The target is a bacterial protein N-acetyltransferase of the RimJ/RimL family.

Target sequence: MQVPVLTTERLELVSLSKDFLAASLAGERARAEQLGGFELPREWPGTHAPLLRMRLEDLEGDASLQPWLLRALVRPGAGRLMVGYVNFHGAPDERGAVELGYEVFPEHRRQGYAWETVRAVMAWAQREHGIRHFVASVSPGNAPSLAMVRKLGFTRTGSRWDEVDGEELVFEHVTG

Starting nanobody, numbered sequentially along the chain: EVQLVESGGGLVQAGGSLRLSCVASGIDSIPDLMAWYRQPPGNERDWVATIFTDSTVYADSVKGRFTVSRDNAKNTLYLQMNSLEPEDTATYYCWDYDNDIWGQGTLVTVSS

Structure prediction before any mutation:
């Protein structure tokens, strides 16, 4: 099963396979780099191990989810270095909505990568799957992400409490 | 033009209190979603608290000591800081979500 790479002005968004996630969690760095075709950050998976486990479990349950799940942000002209990741939290829910999440690693921030990435995955979801309804949950302390969802046209629709993450602001965007 | 101006900073001894103000101008009412941040000397800007609709959320380091409030008649957001510690020394900024603007900051120095 092959999930096509998405491209932006400066990035390739490379889908992370079940084998890639397993190799990463097992500490098999060279194998993970071979499977992904890009260079991992020094601290991989590091603090992302819980996320990788969750996505691996999702794929073990349903391999068809892979297009919706994790993609590495890869800079092709810089030794193909992974600079972050993006994912939807799953396939569309009963409302036909998808919830997105992303991170640009600290040393690569403030270059517009998050903006390029989110626009690209939203365009992909609209083009390939007819998605019109997007959700983002953003920590109240994450001003850059709050500013970005505002610029993307998201509207604040509420908040929710999560025992792990605490209070998060919920934003939604419905395209025509 | 929407502008935010912070004030109320100064020198205070550890254990003391200060009340910061963030006055919004160029709008009829203070925005619904606003935040306080701080930048310790030589460090990056850290989140302090966010106020929105029905809730205020605080960073763990200030929870129980700092309180955010607003006065809509004065277009002002407040940060009440109690039980101040030297680690609270920073330039404090307010941020407006709707306009994506920052104030110029007000310096708080907590001496031991």
């Amino acid at each position: 099963m092959q999930v096509p790479v998405l491209t932006t002005e400066r990035l390739e968004l490379v889908s992370l396979s079940k084998d890639f996630l397993a190799a990463s969690l097992a500490g098999e760095r060279a194998r993970a780099e071979q499977l992904g075709g890009f260079e991992l950050p020094r601290e991989w998976p590091g603090t992302h191990a819980p996320l990788l486990r969750m996505r691996l479990e999702d794929l073990e349950g349903d391999a068809s989810l892979q297009p919706w799940l994790l993609r590495a942000l890869v800079r092709p002209g810089a030794g193909r270095l992974m600079v972050g990741y993006v994912n939807f939290h799953g396939a569309p829910d009963e409302r036909g909505a998808v919830e997105l999440g992303y991170e640009v690693f600290p040393e690569h921030r403030r270059q517009g990568y998050a903006w390029e990435t989110v626009r690209a995955v939203m365009a992909w979801a609209q083009r390939e799957h007819g998605i019109r309804h997007f959700v983002a949950s953003v920590s109240p302390g994450n001003a850059p992400s709050l500013a970005m969802v505002r610029k993307l046209g998201f509207t604040r629709t509420g908040s929710r409490w999560d025992e792990v993450d605490g209070e998060e602001l919920v934003f939604e965007h419905v395209t025509g | 033009e929407v502008q935010l101006v912070e004030s109320g900073g100064g020198l205070v001894q550890a254990g003391g209190s200060l009340r910061l103000s963030c006055v919004a101008s160029g709008i009829d009412s203070i925005p619904d979603l606003m935040a306080w941040y701080r930048q310790p000397p030589g460090n990056e800007r850290d989140w302090v608290a966010t106020i929105f609709t029905d809730s205020t959320v605080y960073a763990d380091s200030v929870k129980g000591r700092f309180t955010v409030s607003r006065d809509n008649a004065k277009n002002t957001l407040y940060l009440q800081m109690n039980s101040l510690e030297p680690e609270d020394t920073a330039t404090y900024y307010c941020w407006d979500y709707d306009n994506d603007i920052w104030g110029q900051g007000t310096l708080v120095t907590v001496s031991s």

Every structure and outcome here is computed, and none comes from a binding experiment.

What does L33V do in the binder's CDR1?

Prediction: It is disfavored by the calculation, so the starting design remains the reference. Leu33 rests against target Leu169, whereas Val33 meets target Arg150 in a shifted pose. Binder Val57 and Trp95 also lose touch with target Glu167 and Leu146, respectively. Valine may be too short to preserve the original fit.

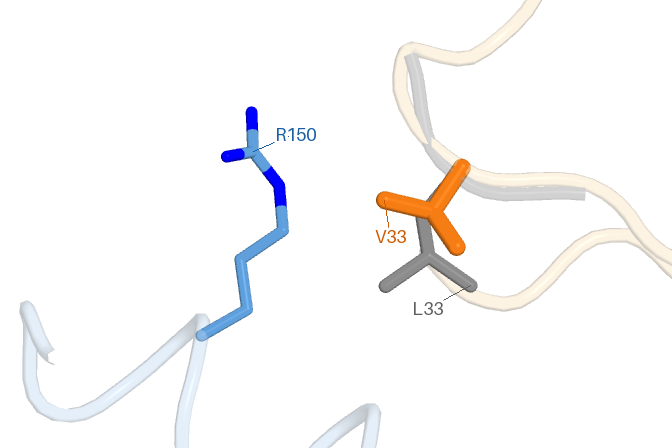
L33V near target Arg150, with the old binder laid onto the new pose; the old side chain is gray, the new one orange and target residues blue. Here and below, any dashes link polar atoms that lie close in one sampled model; a bond that most other predictions lack is treated as absent in the text.

How does W95F, in CDR3, fare?

Prediction: Binding is expected to weaken. Trp95 lies against Ala143 and Leu146 on a target helix, and with phenylalanine the binder cannot be placed reliably. The smaller ring probably covers this nonpolar patch less well.

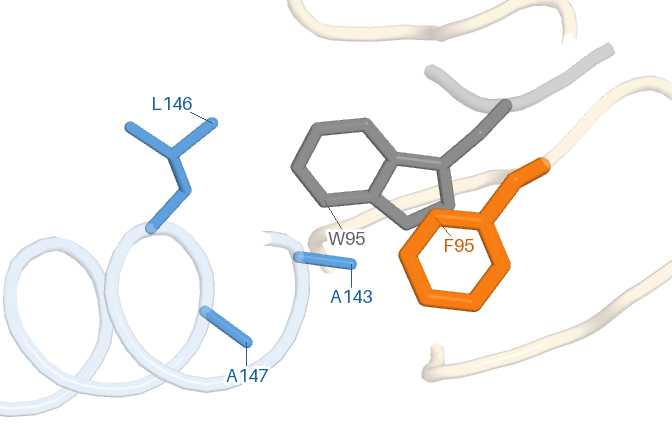
W95F with target Ala143, Leu146 and Ala147.

What if S55D in CDR2 is combined with Y97I in CDR3?

Prediction: The calculation finds little difference, and neither change is kept. Ser55 only grazes target Glu167, while Asp55 forms a salt bridge with target Arg156. Tyr97 covers target Leu146, Arg150 and Phe171, but Ile97 touches only Ala143. As the pose moves, binder Leu33 gains target Leu146 and Arg150, while binder Tyr37 loses target Ala143. Gains and losses may cancel.

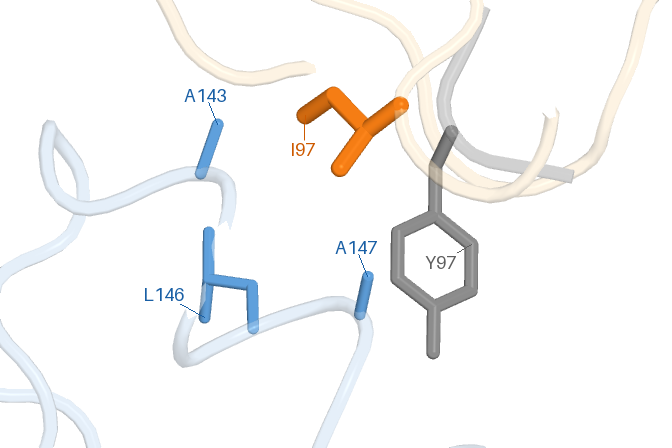
Y97I with target Ala143, Leu146 and Ala147, the old binder laid onto the new pose.

What follows from T50K in CDR2 together with D98Y in CDR3?

Prediction: The pair is predicted to destabilize the complex greatly. In the reference, Thr50 sits against target Pro140 and hydrogen-bonds to its backbone, and Asp98 has a backbone hydrogen bond with target Arg150. The new design has no dependable pose, and either change could be responsible.

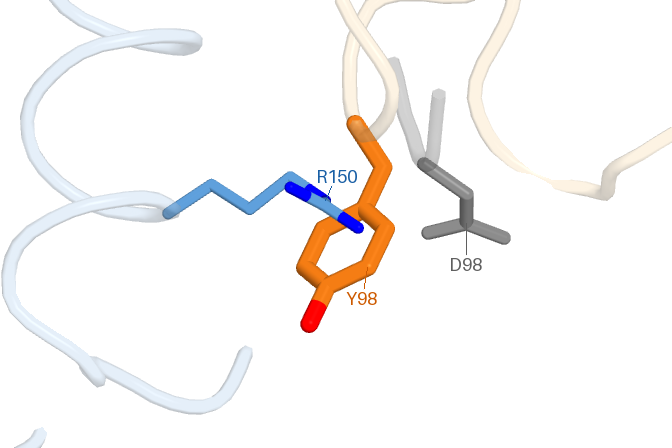
D98Y with target Arg150, the variant laid onto the earlier design's pose.

What is the effect of W95I?

Prediction: This change is predicted to weaken binding. Ile95 makes no lasting contact in place of tryptophan's hold on target Ala143 and Leu146. The binder shifts, and its Tyr97 trades target Arg150 for Ala143. Taken with W95F, this suggests that the site needs tryptophan's breadth as well as its hydrophobicity.

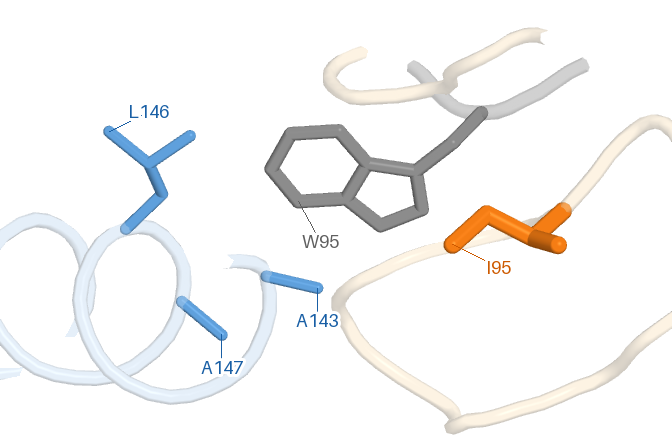
W95I with target Ala143, Leu146 and Ala147.

How does L33Y compare with the reference?

Prediction: The calculation disfavors it. Tyr33 leans on target Arg156 instead of Leu169. Like valine, it gives up a nonpolar partner for an arginine, so leucine's size and shape seem to suit this spot better.

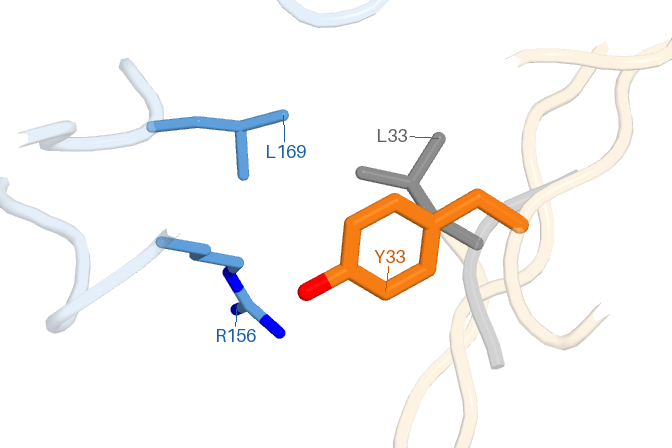
L33Y with target Arg156 and Leu169.

What happens with D98E and D100E, both in CDR3?

Prediction: Together they are expected to destabilize the complex. Glu100 reaches target Lys151 for a salt bridge, where Asp100 only brushes Ala147. Glu98 loses its predecessor's backbone hydrogen bond and hardly meets target Arg150. In the shifted pose, binder Asp32 pairs with that arginine, but binder Trp95 leaves target Leu146 and binder Tyr97 leaves Arg150. The new charge pairs apparently do not repay the lost packing.

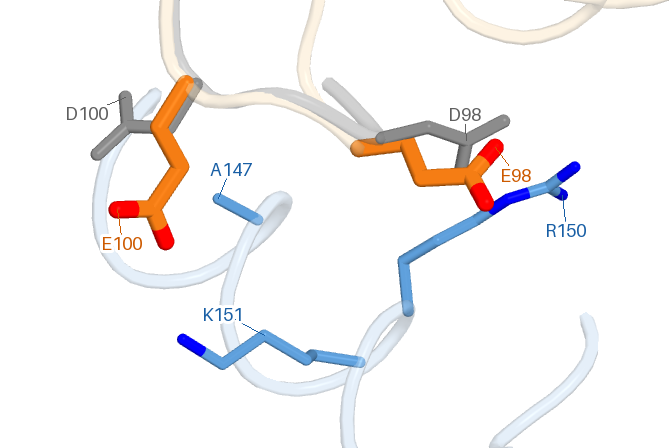
D98E and D100E with target Ala147, Arg150 and Lys151, the old binder laid onto the new pose.

What about N99Y, in CDR3?

Prediction: It is favored by the calculation, and this design becomes the reference. Neither Asn99 nor Tyr99 touches the target consistently, so direct contacts do not explain the gain. An effect on the loop's shape is possible.

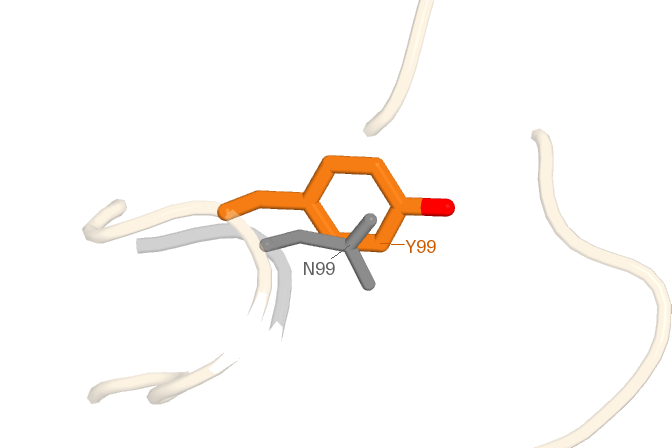
N99Y, with no target residue near enough to draw.

How do L33F and Y97I behave together?

Prediction: Modelled binding is much weaker. Phe33 spreads from target Leu169 onto Leu146 and Phe171, while Ile97 keeps only Leu146 of tyrosine's three partners. Target Arg156 loses its salt bridge with binder Asp32 and its hydrogen bond with binder Thr53, and binder Asp100 leaves target Ala147. These losses may outweigh the wider ring contact, though the two changes cannot be separated.

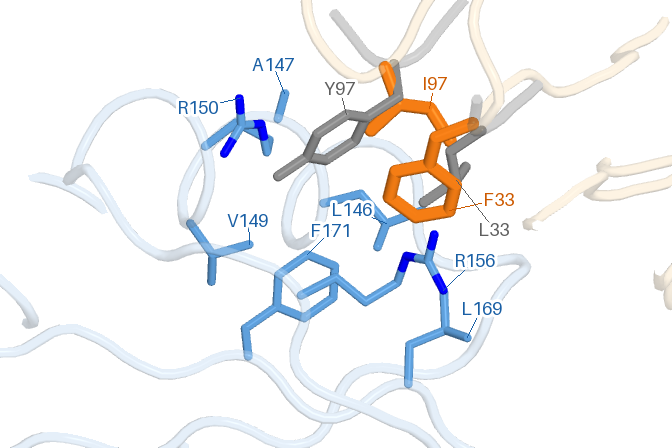
L33F and Y97I with target residues including Leu146, Arg150, Leu169 and Phe171.

What comes of Y97K?

Prediction: The complex is predicted to be far less stable. Tyrosine's packing against target Leu146, Arg150 and Phe171 gives way to an uncertain pose. A positive charge is probably unwelcome between nonpolar side chains and an arginine.

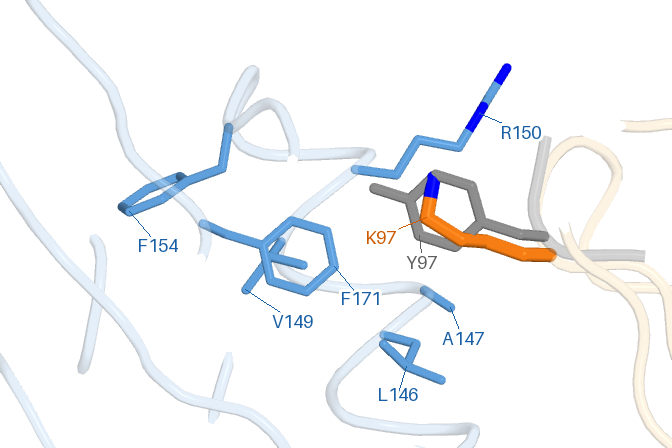
Y97K with target residues including Leu146, Arg150 and Phe171.

What does V57G do in CDR2?

Prediction: It is strongly disfavored by the calculation. Val57 nestles against target Pro140 and Glu167, and with glycine no trustworthy pose emerges. Removing the side chain likely takes away that support and may loosen the binder's backbone.

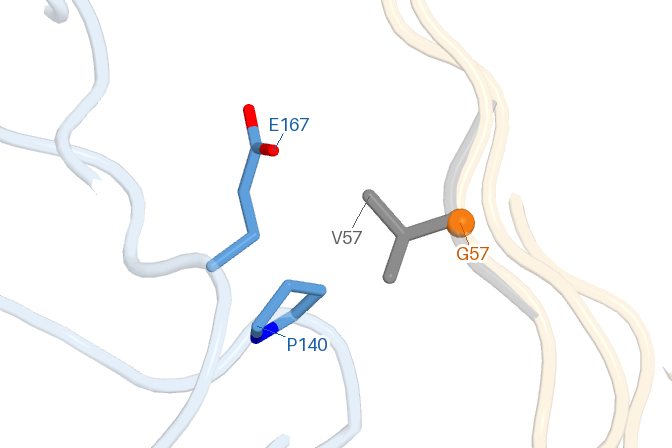
V57G with target Pro140 and Glu167, the variant laid onto the earlier design's pose.

How does the complex respond to Y97D?

Prediction: The change is predicted to destabilize it. Asp97 forms a salt bridge with target Arg150 and a hydrogen bond to the backbone of Ala147, but gives up Leu146 and Phe171. Binder Leu33 moves from target Leu169 to Leu146, and binder Asp32 parts from target Arg156. Matching the arginine's charge seems a poor substitute for covering its nonpolar neighbors.

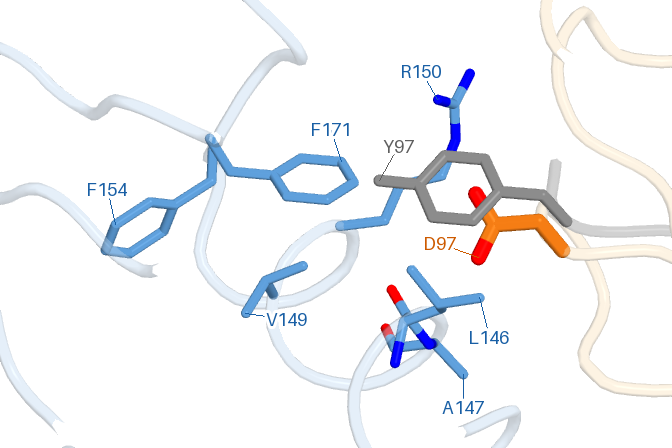
Y97D with target residues including Leu146, Ala147, Arg150 and Phe171.

What is the result of pairing Y97M with D98E?

Prediction: The pair is predicted to strengthen binding, and both changes enter the reference. Met97 retains target Leu146, Arg150 and Phe171, and Glu98 keeps the salt bridge with Arg150 that Asp98 makes by this stage. Binder Leu33 loses target Leu169, and binder Thr53 loses its bond to target Arg156. Flexible methionine may fit the patch more comfortably, but this design alone cannot apportion the credit.

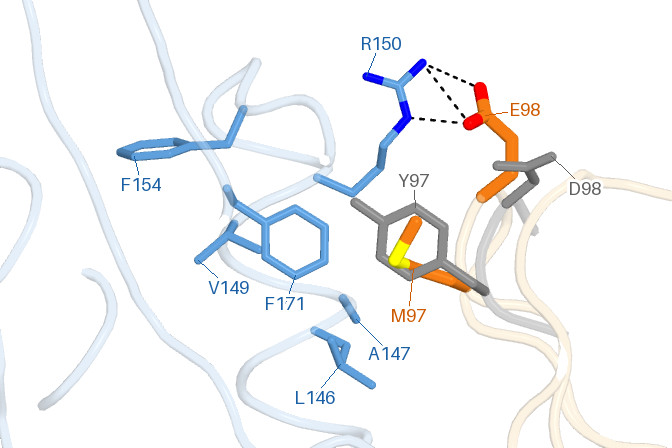
Y97M and D98E with target residues including Leu146, Arg150 and Phe171.

What if V57H and W95F are made together?

Prediction: The calculation disfavors them heavily. His57 keeps target Pro140, adds Leu169 and hydrogen-bonds to Glu167. Phe95 holds only target Ala143, where Trp95 now spans Ala143, Leu146 and Ala147. Binder Met97 and Glu98 both lose target Arg150. The result agrees with W95F alone, but leaves histidine's own effect unknown.

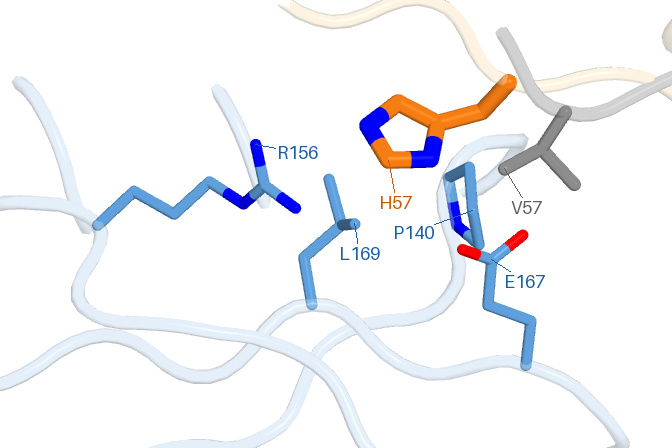
V57H with target Pro140, Arg156, Glu167 and Leu169.

How does S55G fare in CDR2?

Prediction: It is expected to stabilize the complex and is carried forward. Neither serine nor glycine has a persistent target contact here, so the contacts offer no explanation. Glycine might let the loop turn more easily.

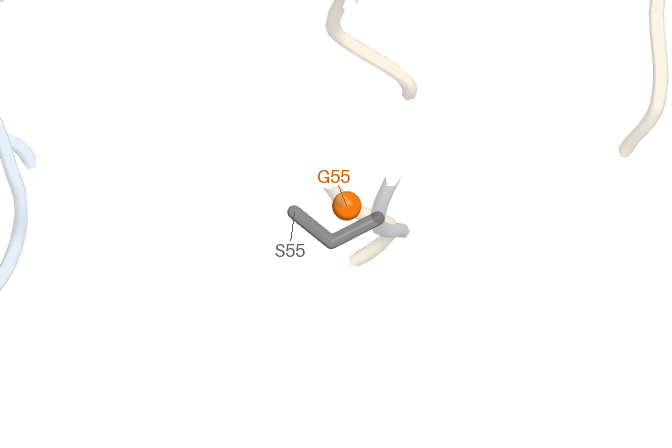
S55G, with no target residue near enough to draw.

What does S29E do in CDR1?

Prediction: Computed binding is essentially unchanged, and the reference keeps serine. Neither side chain engages the target steadily, so the added charge seems to find no partner.

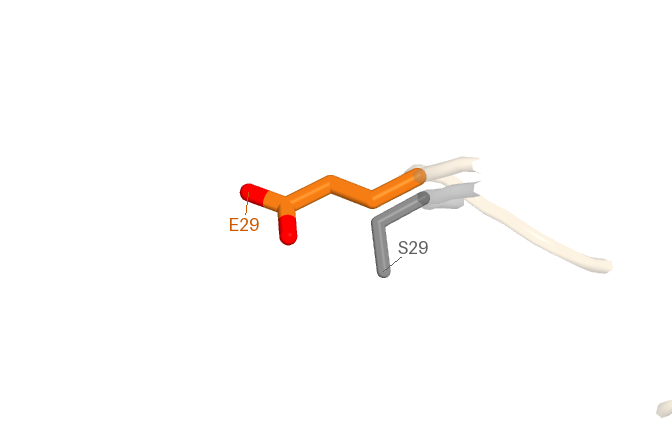
S29E, with no target residue near enough to draw.

What happens when M97Y restores the starting residue?

Prediction: Binding is predicted to weaken sharply. Tyr97 touches the same target residues as Met97, namely Leu146, Arg150 and Phe171, while binder Leu33 switches from target Leu146 to Leu169. This single change shows that the calculation prefers methionine with Glu98 and Gly55 present. Since the partners are identical, the reason may lie in how closely they fit.

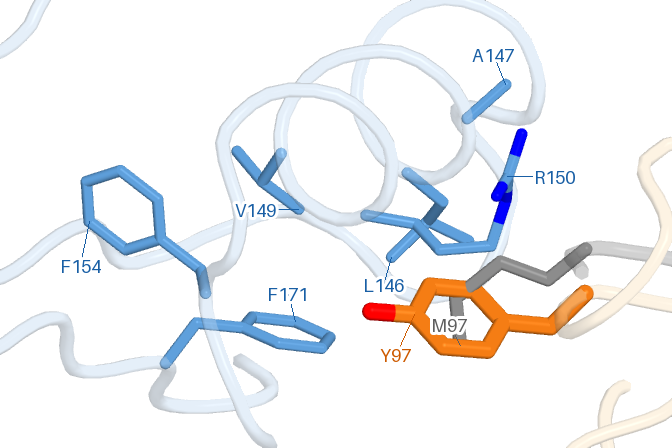
M97Y with target residues including Leu146, Arg150 and Phe171.

Which design is best overall?

It carries S55G, Y97M, D98E and N99Y, has a confidently modelled interface, and is predicted to bind far better than the start.

Final sequence: EVQLVESGGGLVQAGGSLRLSCVASGIDSIPDLMAWYRQPPGNERDWVATIFTDGTVYADSVKGRFTVSRDNAKNTLYLQMNSLEPEDTATYYCWDMEYDIWGQGTLVTVSS

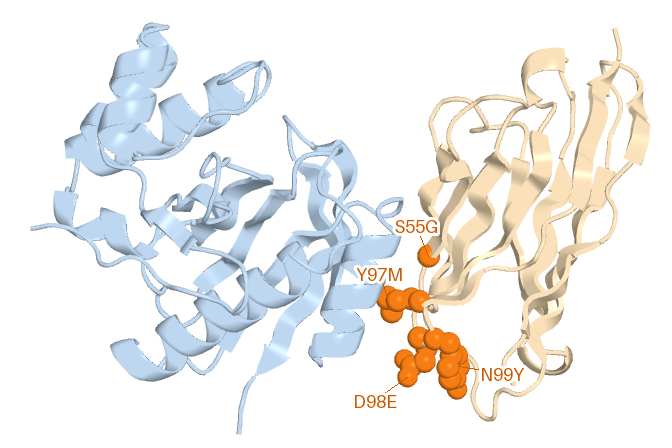
The whole final complex, with the target pale blue, the binder pale orange and the side chains that differ from the start as orange spheres.

What does this target want from a binder?

The predictions favor close nonpolar packing along the target's helix. That means broad Trp95 over Ala143, Leu146 and Ala147, flexible Met97 against Leu146, Arg150 and Phe171, and medium-sized Leu33 beside Leu146. Binder Tyr37, Trp47, Thr50 and Val57 hold the target stretch from Pro140 to Ala143, with Tyr37 and Thr50 hydrogen-bonding to its backbone, while binder Phe52 covers target Arg156 and Leu169.

Acidic side chains complement the target's arginines: binder Asp32 and Asp54 pair with Arg156, and binder Glu98 with Arg150. Gly55 and Tyr99 are favored without steady contact.

The calculations argue against shrinking binder Trp95, stripping the side chain from position 57, putting valine or tyrosine at 33, or placing either charge at 97. Extra salt bridges bring no predicted gain in the designs that give up existing packing.